Nanobody mutations against a plant mitochondrial single-stranded DNA-binding protein

Target, the mitochondrial single-stranded DNA-binding protein of rosids: MAILVGKAGQTPLQKRLRSGRMVTLFSVGTGGIRNNRRPLDNEDPKEYANRSAVQWHRVTVYPENLGNIVMKHVSPGLSSVLYLEGNLETKIFTDPVTGLVRRIREVAIRRNGTFMIFFFHC

Starting nanobody (VHH): QVQLQESGGGLVQAGGSLRLSCAASGTNFDLSDLGWYRQAPGKEREFVATIYHDGDTDYADSVKGRFTISRDNAKNTVYLQMNSLKPEDTAVYYCAVSSMLRPDKYYWGQGTQVTVSS

In silico complex, binder last:
Amino acid sequence: MAILVGKAGQTPLQKRLRSGRMVTLFSVGTGGIRNNRRPLDNEDPKEYANRSAVQWHRVTVYPENLGNIVMKHVSPGLSSVLYLEGNLETKIFTDPVTGLVRRIREVAIRRNGTFMIFFFHC
Amino acid sequence: QVQLQESGGGLVQAGGSLRLSCAASGTNFDLSDLGWYRQAPGKEREFVATIYHDGDTDYADSVKGRFTISRDNAKNTVYLQMNSLKPEDTAVYYCAVSSMLRPDKYYWGQGTQVTVSS
Repeated sequence: MAILVGKAGQTPLQKRLRSGRMVTLFSVGTGGIRNNRRPLDNEDPKEYANRSAVQWHRVTVYPENLGNIVMKHVSPGLSSVLYLEGNLETKIFTDPVTGLVRRIREVAIRRNGTFMIFFFHC
Repeated sequence: QVQLQESGGGLVQAGGSLRLSCAASGTNFDLSDLGWYRQAPGKEREFVATIYHDGDTDYADSVKGRFTISRDNAKNTVYLQMNSLKPEDTAVYYCAVSSMLRPDKYYWGQGTQVTVSS
């Protein structure tokens, strides 16, 4: 079980799986809590800035009713914090153009997972 | 709409270097994975290099150690530094982008010709 607290990155989208099941996809940005990171000794400052910026996580919501709530309420640019609990999973993805195999990390929110939105106006 | 503009191609002698650039618009660059692909006449398009939104990279075996992919998120631009060029690197080089949420959906540039003479 993984817990993420962060902000929305882009508008959520829905995707139909091969099984016919509809899932909801979105991104959660973390990294505003990473206050003790230092550049590596030989690291280019530009590379450090890119690496130390917001870390984006792919989130997949499998329950359709919860995914619909995400579609309605999650938006980039809202003053909100997302809290979620899900399984840290790795999917094997075969690129349809190149045939190359990729390992895609995601947080999978399933029936035993949790998603909450906290709105702040500061 | 996603738009990709490649530049930096040309004619170079074997052992030389070129730097390709690809400027992207119409997508959230910070949340995008970007790559370079190439197609020689009579061959299928092949993977060259990818740089992911988190900065990790992958390279085709044929270019490892010679090519370096990098990105500048402030300029919405991905680069391919090609060193120690060989005639076998002659191809049209394409920039491609996908969202981290839909890695199966690619948007392609028009391509830039790279020709390596012996």

The site included a strand surface of the target (Leu13, Leu25 to Ser27, Trp56 to Arg58), the nearby loop at Gly9 and Gln10, and a stretch from Phe93 to Arg105. The binder's CDR1 and the first part of CDR3 covered the first two regions. The rest of CDR3, Asp33, Tyr52 and several framework aromatics met the third. Numbering is sequential along each chain and follows no antibody scheme.

All structures and binding effects were model predictions, and experiments might show otherwise. Each mutant was made from and compared with the template, the best design up to that point.

Mutant 1. Asp30Tyr (CDR1) with Leu101Ala (CDR3) scored far below the template. Binder Asp30 had only grazed target Trp56, whereas Leu101 had rested against target Gln10, Leu13, Leu25 and Phe26. The mutant could not be placed reliably. Alanine probably left that largely hydrophobic patch uncovered, although either mutation could have contributed.

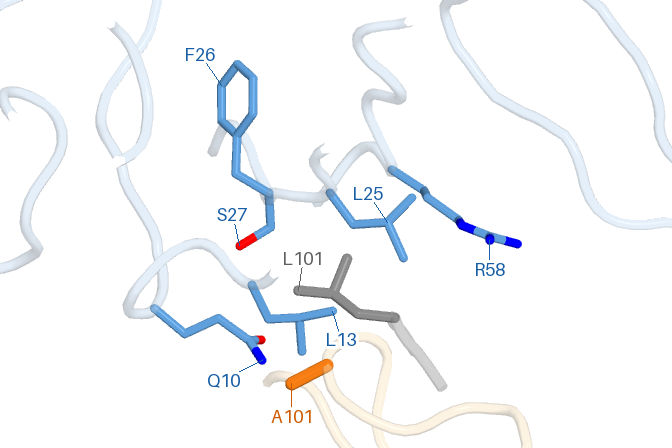
Leu101Ala laid onto the template's pose near target Gln10, Leu13, Leu25 and Phe26, with the old side chain gray, the new one orange and target residues blue. The close-ups each come from a single predicted structure, whose polar contacts are dashed; the discussion ignores those that don't recur across predictions.

Mutant 2. Pro103Arg and Tyr106Asn, both in CDR3, were predicted to be very harmful together. Binder Pro103 had touched target Phe93 and Ile104, while Tyr106 had hydrogen-bonded to target Asp95 and lain against Val97. No dependable pose emerged. Trading two rings for a charged and a small polar side chain plausibly cost nonpolar contact.

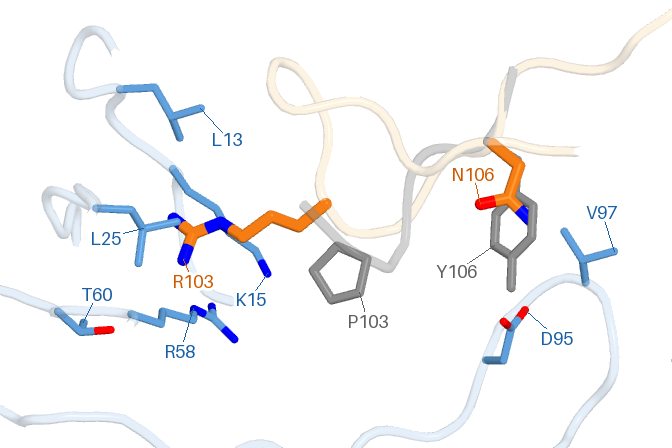
Pro103Arg and Tyr106Asn laid onto the template's pose, with target Leu13, Leu25, Arg58, Asp95 and Val97.

Mutant 3. Computed binding went down with Leu31Phe (CDR1) and Tyr52Phe (CDR2). The leucine had contacted target Gly9, Gln10 and Trp56, and the tyrosine target Arg102. The new pose was too uncertain to show whether the added bulk or the missing hydroxyl mattered more.

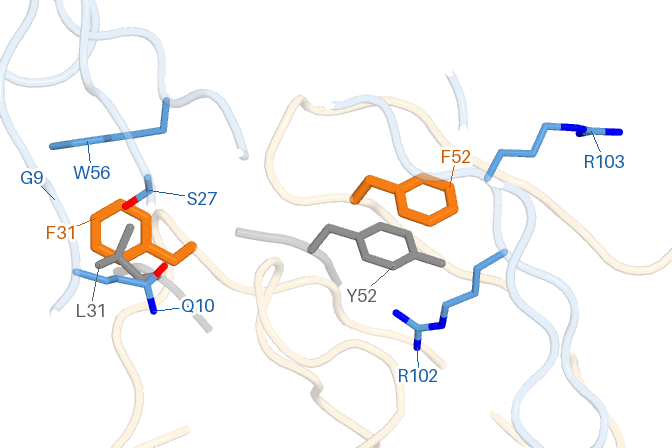
Leu31Phe and Tyr52Phe with target Gly9, Gln10, Trp56 and Arg102.

Mutant 4. His53Tyr in CDR2 was predicted to be helpful, and this mutant became the template. Histidine had scarcely reached target Trp56, but tyrosine packed against it, suggesting that the larger ring suited the indole better. The gain came even though binder Met100 lost contact with target Trp56 and His57.

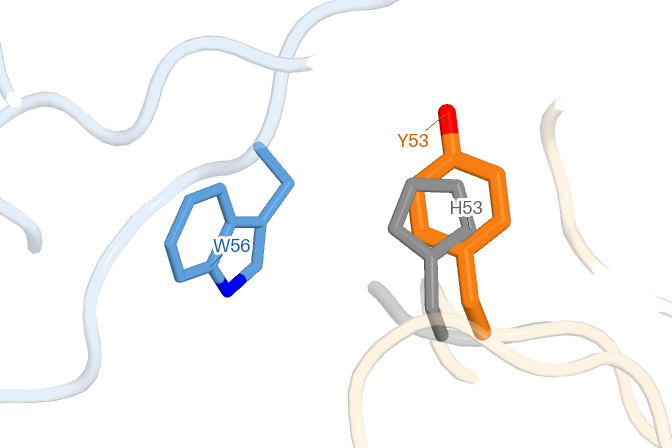
His53Tyr beside target Trp56.

Mutant 5. Tyr53Phe with Tyr106Phe scored below the template. Binder Phe53 kept the contact with target Trp56 and added His57. Phe106, lacking the hydroxyl, left target Asp95 and Val97 for target Arg102, and binder Asp104 and Trp108 came away from target Pro96 and Val97. These losses may have outweighed a new salt bridge from binder Asp56 to target Arg105.

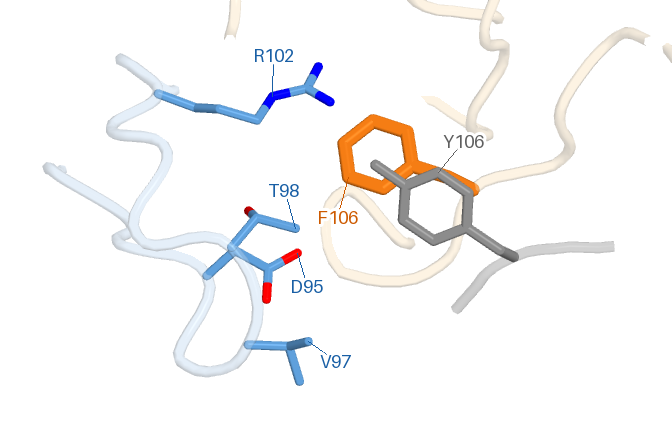
Tyr106Phe with target Asp95, Val97, Thr98 and Arg102.

Mutant 6. The pair Leu31Asn and Tyr106Leu was predicted to be harmful. Binder Asn31 stayed on target Trp56 and exchanged packing against Gly9 and Gln10 for a hydrogen bond to Gln10. Binder Leu106 found no lasting partner in place of target Asp95 and Val97, and binder Trp108 also lost Val97. The return of binder Met100 to target Trp56 and His57 apparently did not compensate.

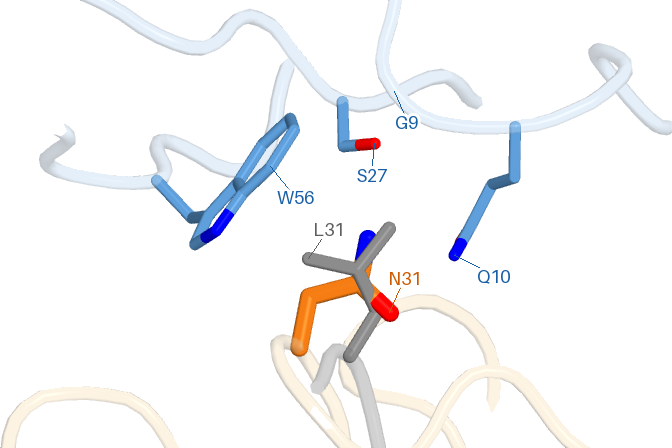
Leu31Asn among target Gly9, Gln10, Ser27 and Trp56.

Mutant 7. With Tyr106Leu alone, computed binding went down. Leucine still touched target Val97 but could not hydrogen-bond to Asp95, and binder Trp108 again lost Val97. Target Arg102 switched its salt bridge from binder Asp33 to Asp54. Hydrophobic contact alone seemed a poor substitute for tyrosine's ring and hydroxyl.

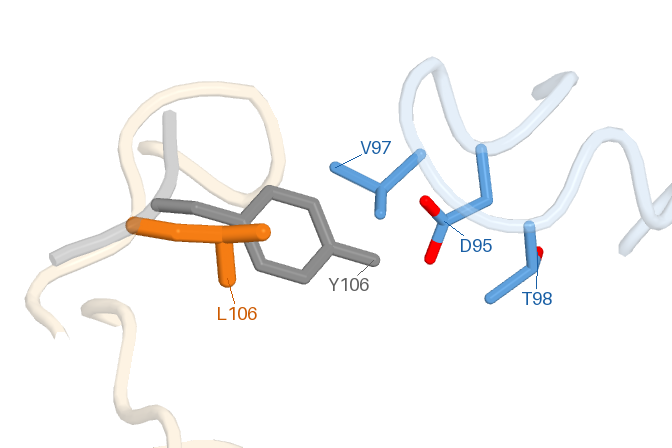
Tyr106Leu beside target Asp95, Val97 and Thr98.

Mutant 8. Asp104Glu in CDR3 was predicted to be harmless, scoring about level with the template, and was not kept. Both acids lay against target Phe93 and Pro96, so the extra methylene appeared to be tolerated. Binder Asn28 gained a hydrogen bond to the backbone of target Gly9, while binder Ser99 lost one to target Gln10.

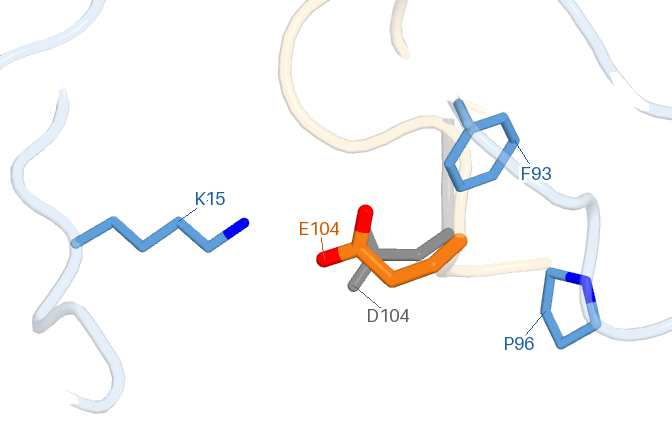
Asp104Glu with target Lys15, Phe93 and Pro96.

Mutant 9. Tyr52Leu combined with Tyr106Glu scored below the template. The binder took a different pose, with Leu52 against target Lys15 instead of Arg102. Binder Glu106 held no stable contact where tyrosine had engaged target Asp95 and Val97. Repulsion between the two acids was one possible cause, but the mutations were not tested separately.

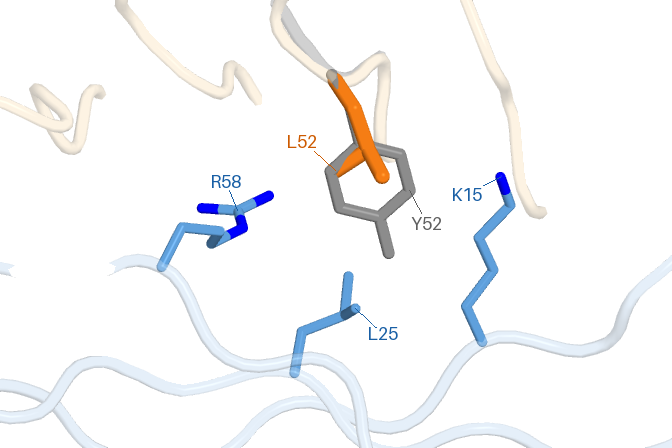
Tyr52Leu, with the old binder laid onto the new pose, near target Lys15, Leu25 and Arg58.

Mutant 10. Computed binding went up with Asn28Ser and Leu31Gln in CDR1, and both joined Tyr53 in the template. Binder residue 28 remained at the fringe of the interface. Gln31 preserved leucine's packing against target Gly9, Gln10 and Trp56, and added hydrogen bonds to Ser27 and to the backbone and side chain of Gln10. Its amide probably satisfied polar groups that leucine could only cover. Binder Asp30 and Met100 also settled against target Trp56, Asp30 with a hydrogen bond.

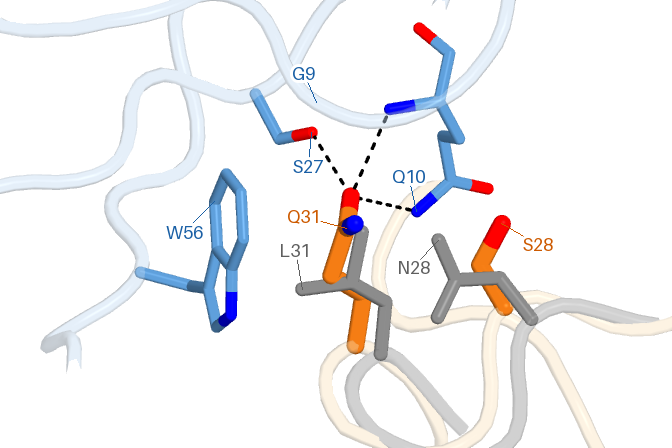
Leu31Gln and Asn28Ser with target Gly9, Gln10, Ser27 and Trp56.

Mutant 11. Tyr53Ile with Leu101Phe sent computed binding sharply down. In the template, binder Tyr53 had leaned on target Trp56, and Leu101 had filled the patch around target Leu25 while its backbone hydrogen-bonded to Arg58. The mutant gave no trustworthy pose, so crowding by phenylalanine and loss of the ring at 53 both remained conjectures.

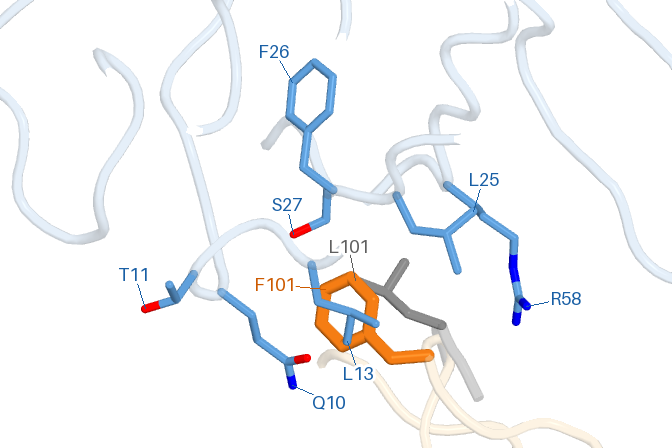
Leu101Phe with target Gln10, Leu13, Leu25, Phe26 and Arg58.

Mutant 12. Gln31Asn scored below the template. The shorter amide still hydrogen-bonded to target Gln10 and touched Trp56, but it lost the bond to Ser27 and the packing against Gly9. Reach therefore seemed to matter along with polarity.

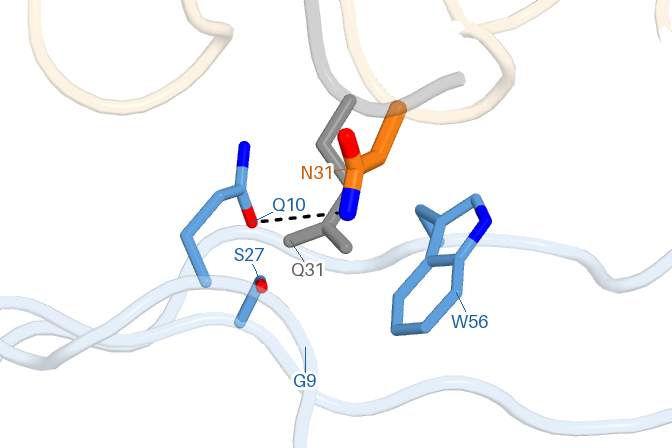
Gln31Asn among target Gly9, Gln10, Ser27 and Trp56.

Mutant 13. On its own, Asp30Tyr was predicted to be harmful. Aspartate had both hydrogen-bonded to and packed against target Trp56, which tyrosine merely brushed. A short carboxylate was probably better placed to accept a bond from the indole NH.

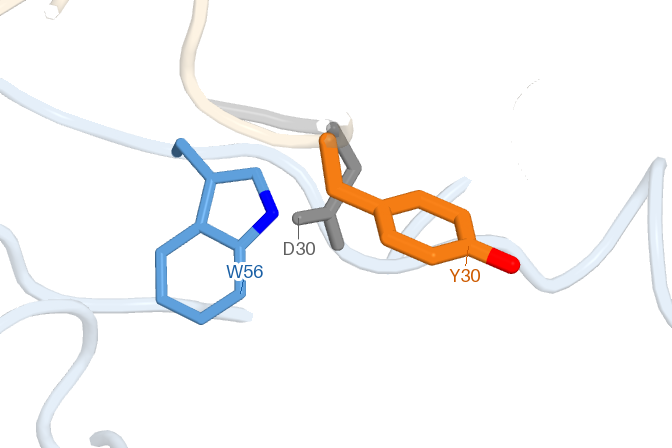
Asp30Tyr beside target Trp56.

Mutant 14. The reversion Gln31Leu brought computed binding down. Leucine covered target Gly9, Gln10 and Trp56 as before but lacked glutamine's hydrogen bonds, and binder Asp30 no longer packed against Trp56. Because binder Ser28 was retained, this comparison isolated a predicted benefit of Gln31.

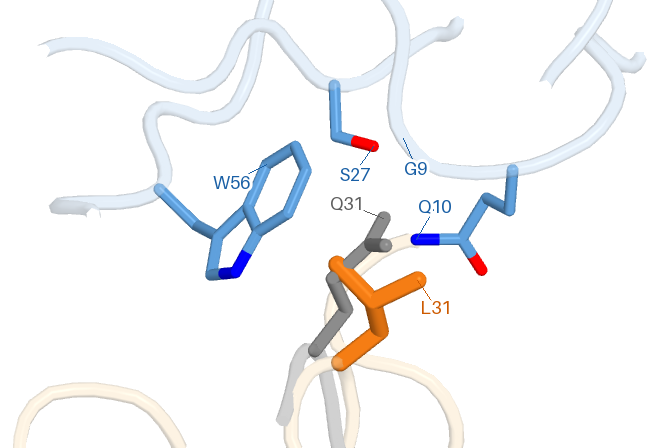
Gln31Leu with target Gly9, Gln10, Ser27 and Trp56.

Mutant 15. Tyr52Phe as a single mutation scored below the template. Either ring lay against target Arg102, and the only contact lost was elsewhere, between binder Leu101 and target Leu13. The contacts did not explain why the hydroxyl mattered.

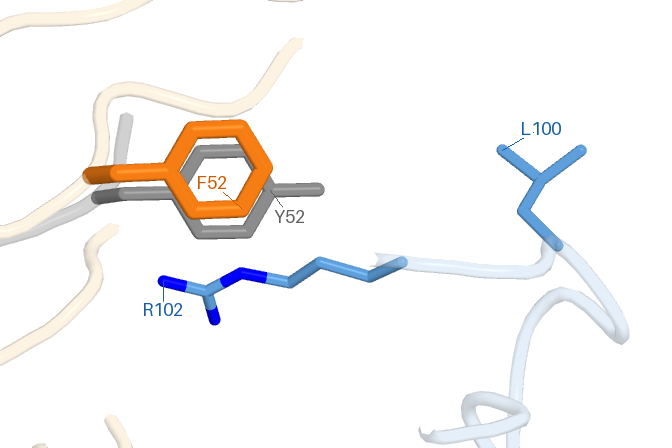
Tyr52Phe beside target Leu100 and Arg102.

Mutant 16. Leu101Asn was predicted to be very harmful. Asparagine made hydrogen bonds with target Gln10 and Thr11 and still touched Leu13, but gave up Leu25, Phe26 and the backbone bond to Arg58. The pose shifted, separating binder Phe47, Tyr52 and Pro103 from target Thr98, Arg102 and Phe93, respectively. New polar contacts, including a salt bridge from binder Asp33 to target Arg58, apparently could not replace leucine's hydrophobic fit.

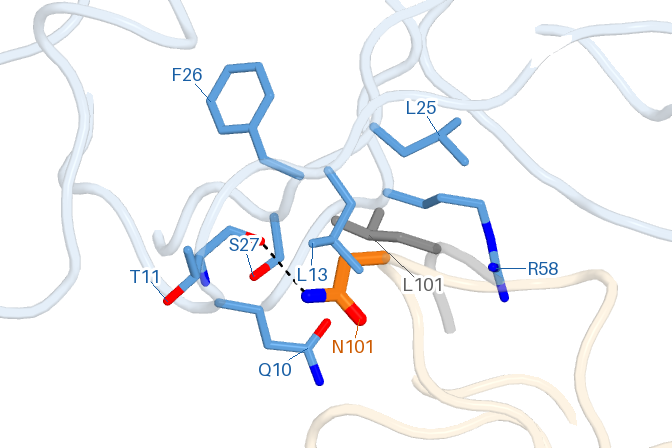
Leu101Asn with target Gln10, Thr11, Leu13, Leu25, Phe26 and Arg58.

The best design overall was mutant 10, carrying Asn28Ser, Leu31Gln and His53Tyr. Its computed binding was far above that of the starting nanobody, and its interface was predicted with moderate confidence.

Final sequence: QVQLQESGGGLVQAGGSLRLSCAASGTSFDQSDLGWYRQAPGKEREFVATIYYDGDTDYADSVKGRFTISRDNAKNTVYLQMNSLKPEDTAVYYCAVSSMLRPDKYYWGQGTQVTVSS

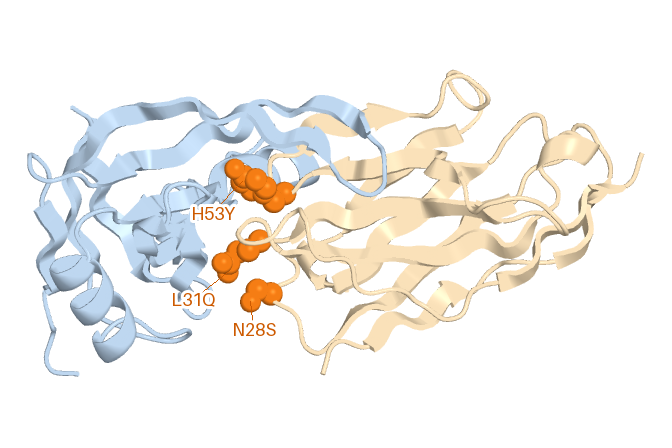
The whole final complex, with the target pale blue, the binder pale orange and the side chains from Asn28Ser, Leu31Gln and His53Tyr as orange spheres.

The predictions favored a binder with leucine at 101, covering target Leu13, Leu25 and Phe26, and polar residues in CDR1. Position 31 did best with glutamine, an amide long enough to reach both target Gln10 and Ser27. Target Trp56 was best served by a hydrogen-bonding aspartate at binder position 30 and a tyrosine ring at 53. Tyrosine was also preferred at 106, for target Asp95 and Val97, and at 52, against target Arg102. Binder position 104 accepted either acid.

The changes to avoid, by these predictions, were shortening Gln31 or making it nonpolar, putting tyrosine at 30, removing the hydroxyl at 52 and replacing Tyr106 with a purely hydrophobic residue. Every mutant that replaced Leu101 fared far worse, although only asparagine was tested there alone.